The binder covered a surface of a bacterial PadR-family transcriptional regulator where helices bearing several tyrosines meet strands rich in arginine, with a tryptophan on the strand side and loops alongside. The binder itself was a helical minibinder of 91 residues.

Target sequence: MPPKRDRLHGTLDALILKTLTWGPRHGYAISRWLRETSGDAIVVEEGSLYPALYRLEREGWIAAEWGITELERRARFYVLTPAGRRQLADEVEGFQRFVAAVSPILLAN

Starting binder: GKRDKRIFKILKKDLKILKKILKKLKAIENGNDNKLFKKLKKKNKKLAKRVEILEKEVYEGDSSEELKELAEFTEFVVLEAESIIVKKDNQ

Here is the predicted structure of the unmutated complex.
Amino acid sequence: MPPKRDRLHGTLDALILKTLTWGPRHGYAISRWLRETSGDAIVVEEGSLYPALYRLEREGWIAAEWGITELERRARFYVLTPAGRRQLADEVEGFQRFVAAVSPILLAN
Amino acid sequence: GKRDKRIFKILKKDLKILKKILKKLKAIENGNDNKLFKKLKKKNKKLAKRVEILEKEVYEGDSSEELKELAEFTEFVVLEAESIIVKKDNQ
């Protein structure tokens, strides 16, 4: 049986969920975090970020809330839901299985 | 509608100005140009108030997803600039 084919295509969703494990974040702060943490290897295009956030919100894996910044200004923040935490765990486990399956093939000499 | 088009136009204009402010703040972040810093801080604060008001209108009204995205991105640019301002004020 072939492995699930969508693991690599769903990596952005999993990365968004992972970023939110450290606390609520403004949507564009998620993309900045990913760029900075990856050493600029992960650059989320503007047109890709909000469709992903919308999809994750529709699934109930994240929620948007009004919050107060350190400068006492209102902004919208995304938070990880309990269902999102479970989904993230499933995504990480699936990714690990995918890497274990393909790495011996891709790295073979 | 007309309200969404008006807000969209204002946010687009403000975003251009806010991006310039952020770029200049980044350029002097570790510098010693106190006059420019105070000017940029004041201008950013004025625009940040308008963006906050407009973002509230966008999310409390029946606004398009495109307008919501613009409002949220404009607010992000404000937040980036304020992060630099707070850091420099603590120096």
């Amino acid at each position: 049986m072939p492995p699930k084919r969508d693991r690599l295509h769903g990596t952005l969703d999993a990365l968004i969920l992972k970023t939110l494990t450290w606390g609520p974040r403004h949507g564009y702060a998620i993309s900045r975090w990913l760029r900075e943490t990856s050493g600029d290897a992960i650059v989320v295009e503007e047109g890709s970020l909000y469709p992903a956030l919308y999809r994750l919100e529709r699934e109930g894996w994240i929620a948007a809330e009004w919050g107060i910044t350190e400068l006492e200004r209102r902004a919208r923040f995304y938070v990880l839901t309990p269902a999102g935490r479970r989904q993230l765990a499933d995504e990480v486990e699936g990714f690990q299985r995918f890497v274990a399956a393909v790495s011996p093939i891709l790295l073979a000499n | 509608g007309k309200r969404d088009k008006r807000i969209f136009k204002i946010l687009k204009k403000d975003l251009k100005i806010l991006k310039k402010i952020l770029k200049k703040l980044k350029a002097i972040e570790n510098g010693n140009d106190n006059k420019l810093f105070k000017k940029l801080k004041k201008k950013n604060k004025k625009l940040a108030k308008r963006v906050e008001i407009l973002e509230k209108e966008v999310y409390e009204g029946d606004s398009s997803e495109e307008l919501k995205e613009l409002a949220e991105f404009t607010e992000f640019v404000v937040l980036e600039a304020e992060s630099i301002i707070v850091k420099k004020d603590n120096q």

No experiments informed this work, so all structures and binding effects are computed predictions. Each mutant was made from and compared with the reference, meaning the best design so far, initially the starting binder. Edits always refer to binder residues.

## Mutant 1: E55F+E75V

E55 in helix 2 lay against target W66, while E75 in helix 3 formed a salt bridge with target R73 and touched target A75. Predicted affinity decreased sharply when both became hydrophobic. The mutant could not be placed reliably on the target. Losing the salt bridge may have contributed, although this pair alone could not assign the blame.

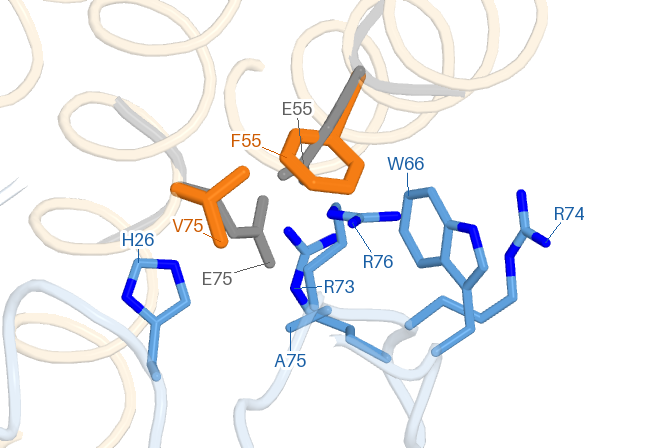
E55F+E75V laid onto the reference pose near target W66, R73 and A75, with old side chains gray, new ones orange and target residues blue. In every panel, a dashed line is a polar contact in that particular model; the text counts only contacts that most of the models share.

## Mutant 2: A48Y+F76Y

A48 in helix 2 only grazed target R73, and F76 in helix 3 rested against target H26 and Y28. The double tyrosine mutant ranked worse, and its binding mode was uncertain. Either the bulk at position 48 or the new hydroxyl at 76 may have been hard to accommodate.

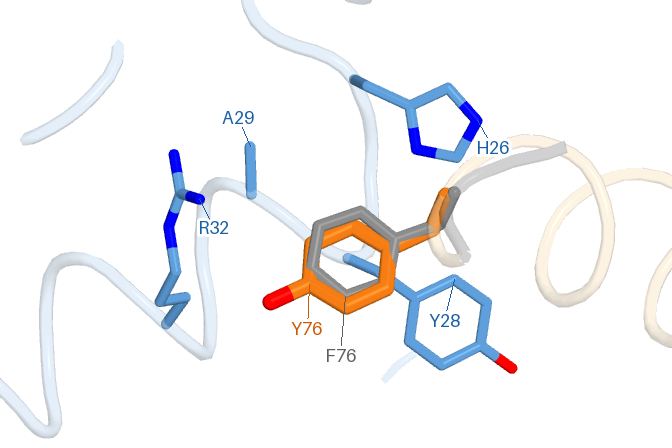
F76Y laid onto the reference pose beside target H26, Y28 and R32.

## Mutant 3: F73P

Proline replaced F73, a helix 3 residue touching target Y28. The modelled interaction got much weaker, and no dependable complex emerged. Proline removes both the aromatic ring and a backbone hydrogen-bond donor, so it probably disturbed the helix as well as the contact.

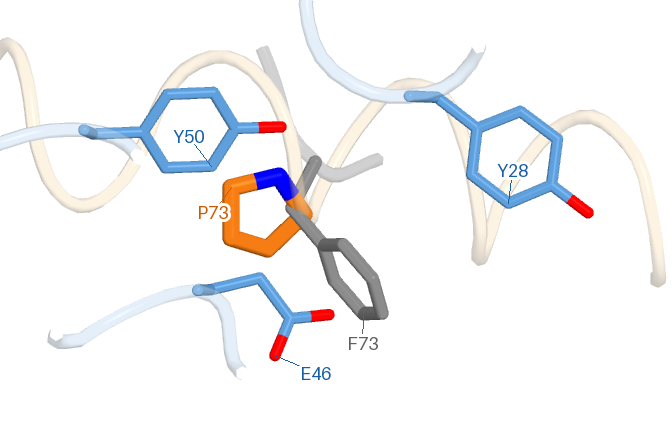
F73P with target Y28, E46 and Y50.

## Mutant 4: F76A+E80L

On helix 3, F76 contacted target H26 and Y28, and E80 formed a salt bridge with target R32. This mutant underperformed badly in silico, leaving its placement unresolved. The loss of a large ring, of a charge pair or of both could account for that.

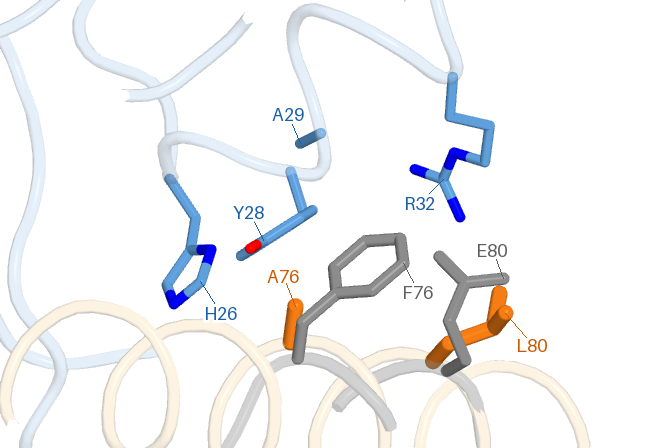
F76A+E80L overlaid on the reference pose near target H26, Y28 and R32.

## Mutant 5: Y59W+V78W

Y59 in helix 2 sat against target W66 and R76, whereas V78 in helix 3 just brushed target R73. Together, the two tryptophans were expected to reduce affinity. Crowding was a possible cause, but there was no trustworthy geometry in which to check it.

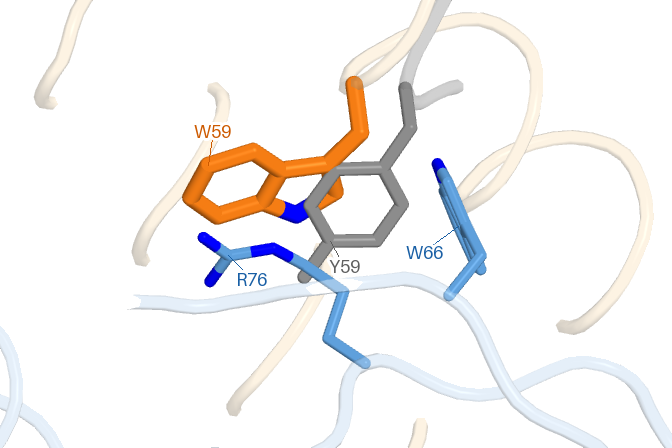
Y59W beside target W66 and R76.

## Mutant 6: E52W

E52 in helix 2 made only glancing contact with target R73 and R74. With tryptophan there, predicted affinity decreased. The new contacts could not be established, though an acid plausibly suited two neighbouring arginines better than a bulky neutral ring did.

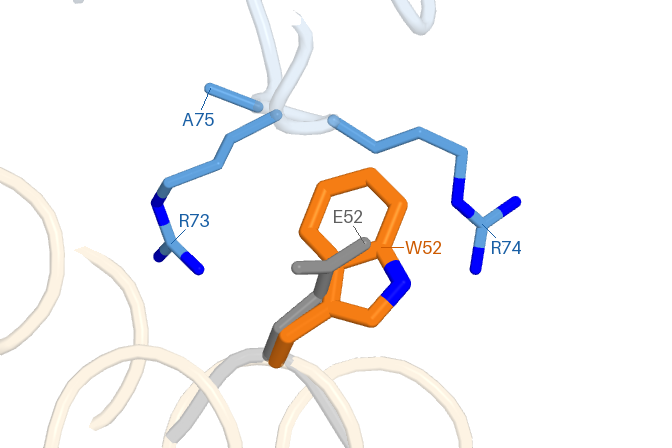
E52W laid onto the reference pose near target R73, R74 and A75.

## Mutant 7: E52W+E69V

The same edit near target R73 and R74 was paired with valine at E69, a helix 3 residue touching target Y50. The pair ranked worse than the reference and gave no reliable complex. Since E52W was unfavorable alone, the effect of valine remained unclear.

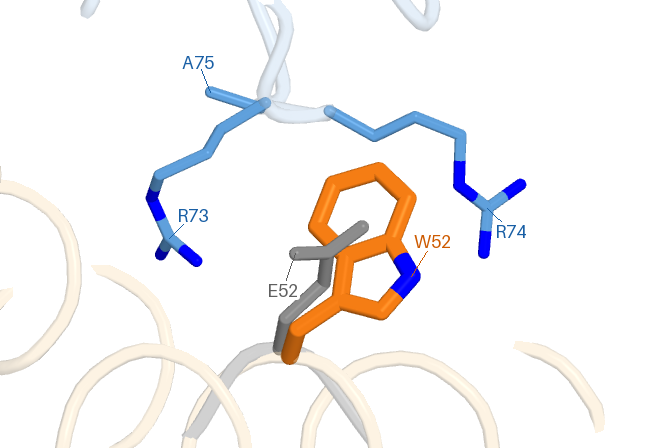
E52W from this double mutant, overlaid on the reference pose by target R73, R74 and A75.

## Mutant 8: L79G+E82Q

Along helix 3, L79 met target H26, while E82 touched target L71 and formed a salt bridge with target R73. The modelled interaction got weaker, with the binder's position left in doubt. Glycine removes packing surface and tends to loosen helices, and glutamine lacks the charge for a salt bridge, so either could have mattered.

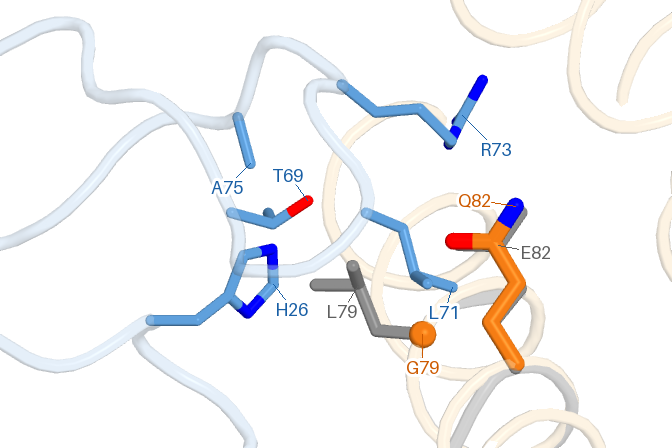
L79G+E82Q laid onto the reference pose near target H26, L71 and R73.

## Mutant 9: Y59E

Glutamate replaced the tyrosine lying against target W66 and R76. Predicted affinity was essentially unchanged, and the starting binder remained the reference. E59 hydrogen-bonded to target W66 and formed a salt bridge with target R76. Elsewhere, binder E75 reached the backbone of target R76, and binder F76 added target G27 and S31. These gains apparently offset the lost aromatic packing.

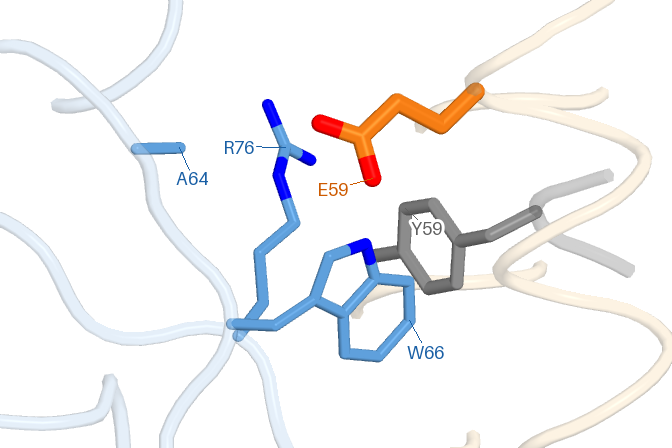
Y59E with target A64, W66 and R76.

## Mutant 10: E55F

E55, which touched target W66, became phenylalanine with no accompanying edit. The mutant outperformed the reference in silico and took its place. F55 contacted both W66 and R76 of the target, probably offering them a better packing surface. Binder F76 also gained target S31 and L49, and binder V78 settled against target R73. The result implicated E75V in the decline of mutant 1.

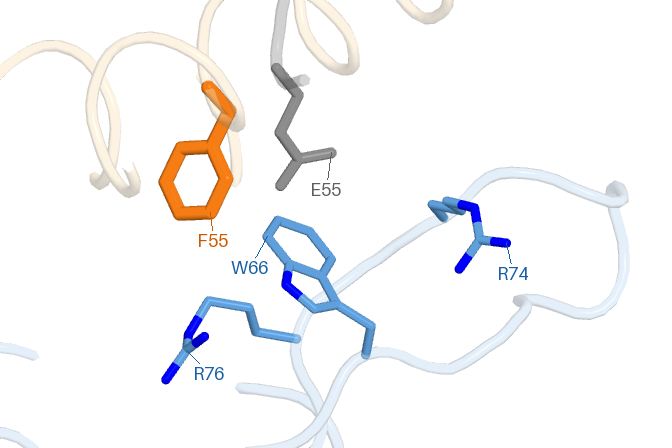
E55F near target W66, R74 and R76.

## Mutant 11: L79S

In the reference now carrying F55, L79 lay against target H26 and Y28. Serine at this position ranked far worse and yielded no credible binding arrangement. As with the glycine in mutant 8, a small side chain probably could not replace leucine's nonpolar surface.

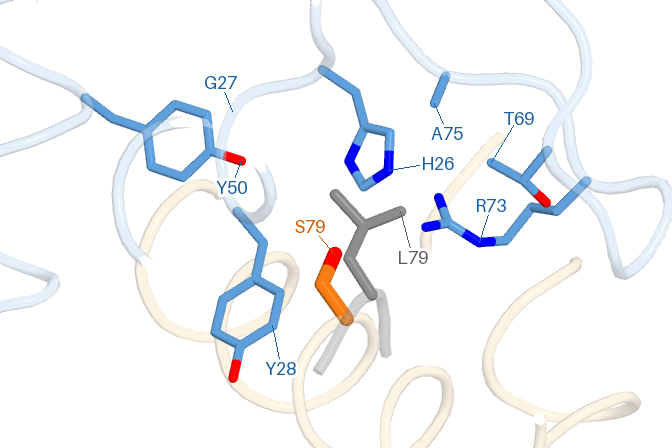
L79S among target H26, Y28, R73 and A75.

## Mutant 12: F55W+E69R

F55 touched target W66 and R76, while E69 had no persistent target contact in this reference. Predicted affinity increased greatly, and both edits were carried forward. W55 retained only target R76, R69 found no stable partner, and binder V78 lost target R73. These contacts did not explain the gain, and neither edit could be credited separately.

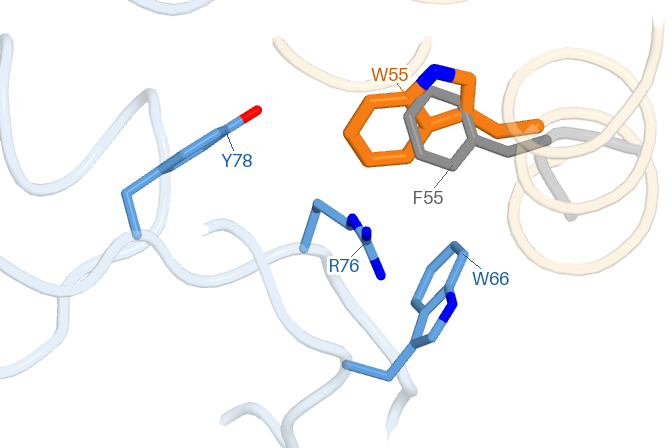
F55W beside target W66, R76 and Y78.

## Mutant 13: K19R

K19 in helix 1 had no lasting contact with the target. With arginine there, the modelled interaction got stronger, and this mutant became the reference. R19 formed a salt bridge with target E46, perhaps because its broad guanidinium group reached the acid more readily. Binder W55 and L79 both gained target R73, while binder K56 lost target W66 and binder Y59 lost a hydrogen bond to target R76.

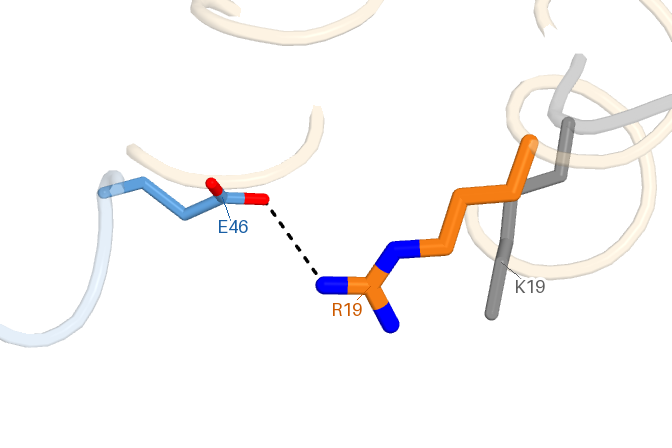
K19R with target E46.

## Mutant 14: Y59W+F76M

Y59 contacted target W66 and R76, and F76 by now nestled among target G27, Y28, S31, E46, L49 and Y50. The two edits were expected to reduce affinity substantially. W59 held no consistent contact, M76 lacked target G27 and S31, and the salt bridges from binder R19 and E52 disappeared, although binder E75 gained one. Poorer fit at either position may have shifted the interface.

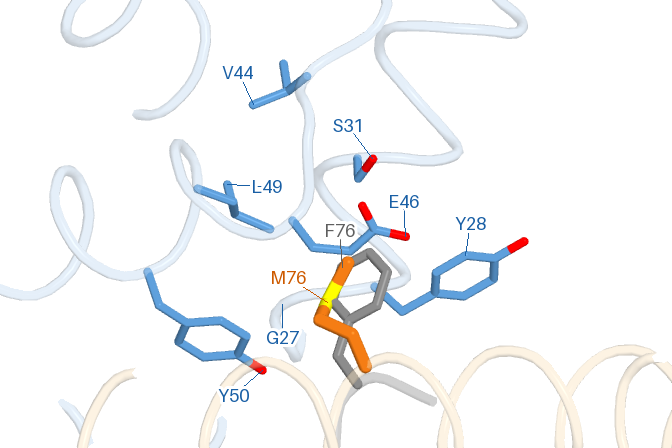
F76M surrounded by target G27, Y28, S31, E46, L49 and Y50.

## Mutant 15: E75D

E75 lay against target A75 and R76 and hydrogen-bonded to the latter's backbone. The shorter acid underperformed in silico. D75 formed a salt bridge with target R73 instead, binder E52 switched its bridge from that arginine to target R74, and binder W55 and L79 lost target R73. Because charge was preserved, glutamate's reach seemed to matter, consistent with the suspected cost of E75V.

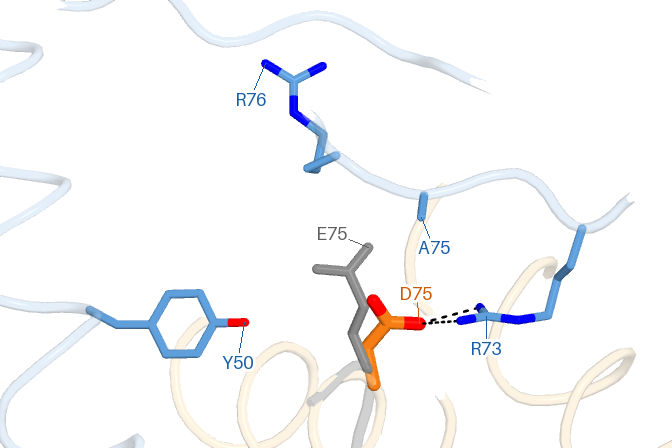
E75D near target R73, A75 and R76.

## Mutant 16: R69L

Leucine replaced R69, which only skimmed target Y54. The mutant ranked far worse. L69 made no sustained contact, and binder E52 and W55 lost interactions with target R73 as binder E75 and V78 gained them. Local contacts did not account for so large an effect, which may have reflected longer-range electrostatics or a shift in the binder's seating.

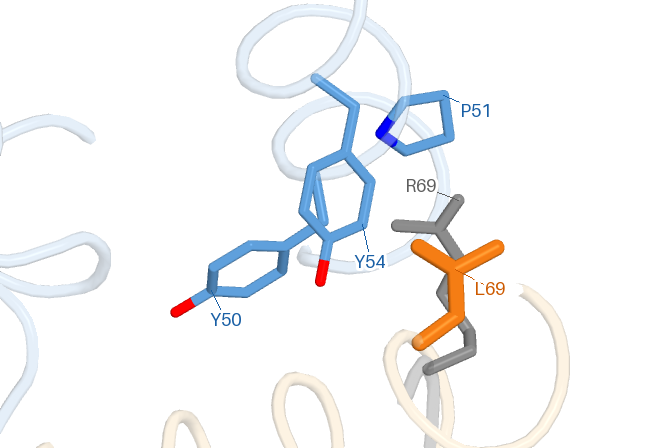
R69L with target Y50, P51 and Y54.

## The resulting design

The best design overall was mutant 13, carrying K19R+E55W+E69R relative to the starting binder. It ranked far better than the start, and its interface was predicted with confidence.

Final binder: GKRDKRIFKILKKDLKILRKILKKLKAIENGNDNKLFKKLKKKNKKLAKRVEILWKEVYEGDSSEELKRLAEFTEFVVLEAESIIVKKDNQ

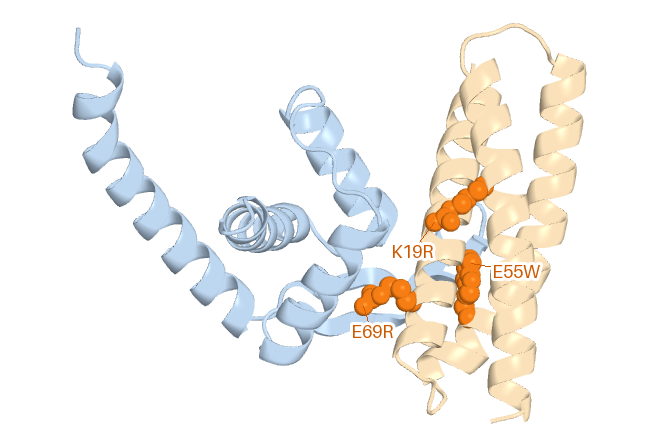
The whole final complex, with the target pale blue, the binder pale orange and side chains that differ from the start as orange spheres.

## What the predictions favored

The predictions favored a hydrophobic face on helix 3: F73 against target E46, G47 and Y50, F76 among the target's helices, and L79 against target H26, R73 and A75. On helix 2, they favored an aromatic residue at 55 beside the target's strand arginines. Position 59 accepted either tyrosine or glutamate next to target W66 and R76.

Around this core, the best design had acids facing the strands, with E52 and E82 paired to target R73 and E75 long enough to reach the backbone of target R76. Arginine was preferred at 19, opposite target E46, and it ranked well above leucine at 69 for reasons the contacts left open.

The single edits to avoid were proline at 73, serine at 79, aspartate at 75, tryptophan at 52 and leucine at 69. Every mutant that replaced F76 or put tryptophan at 59 also ranked worse, but those warnings were less certain because each came with a second edit.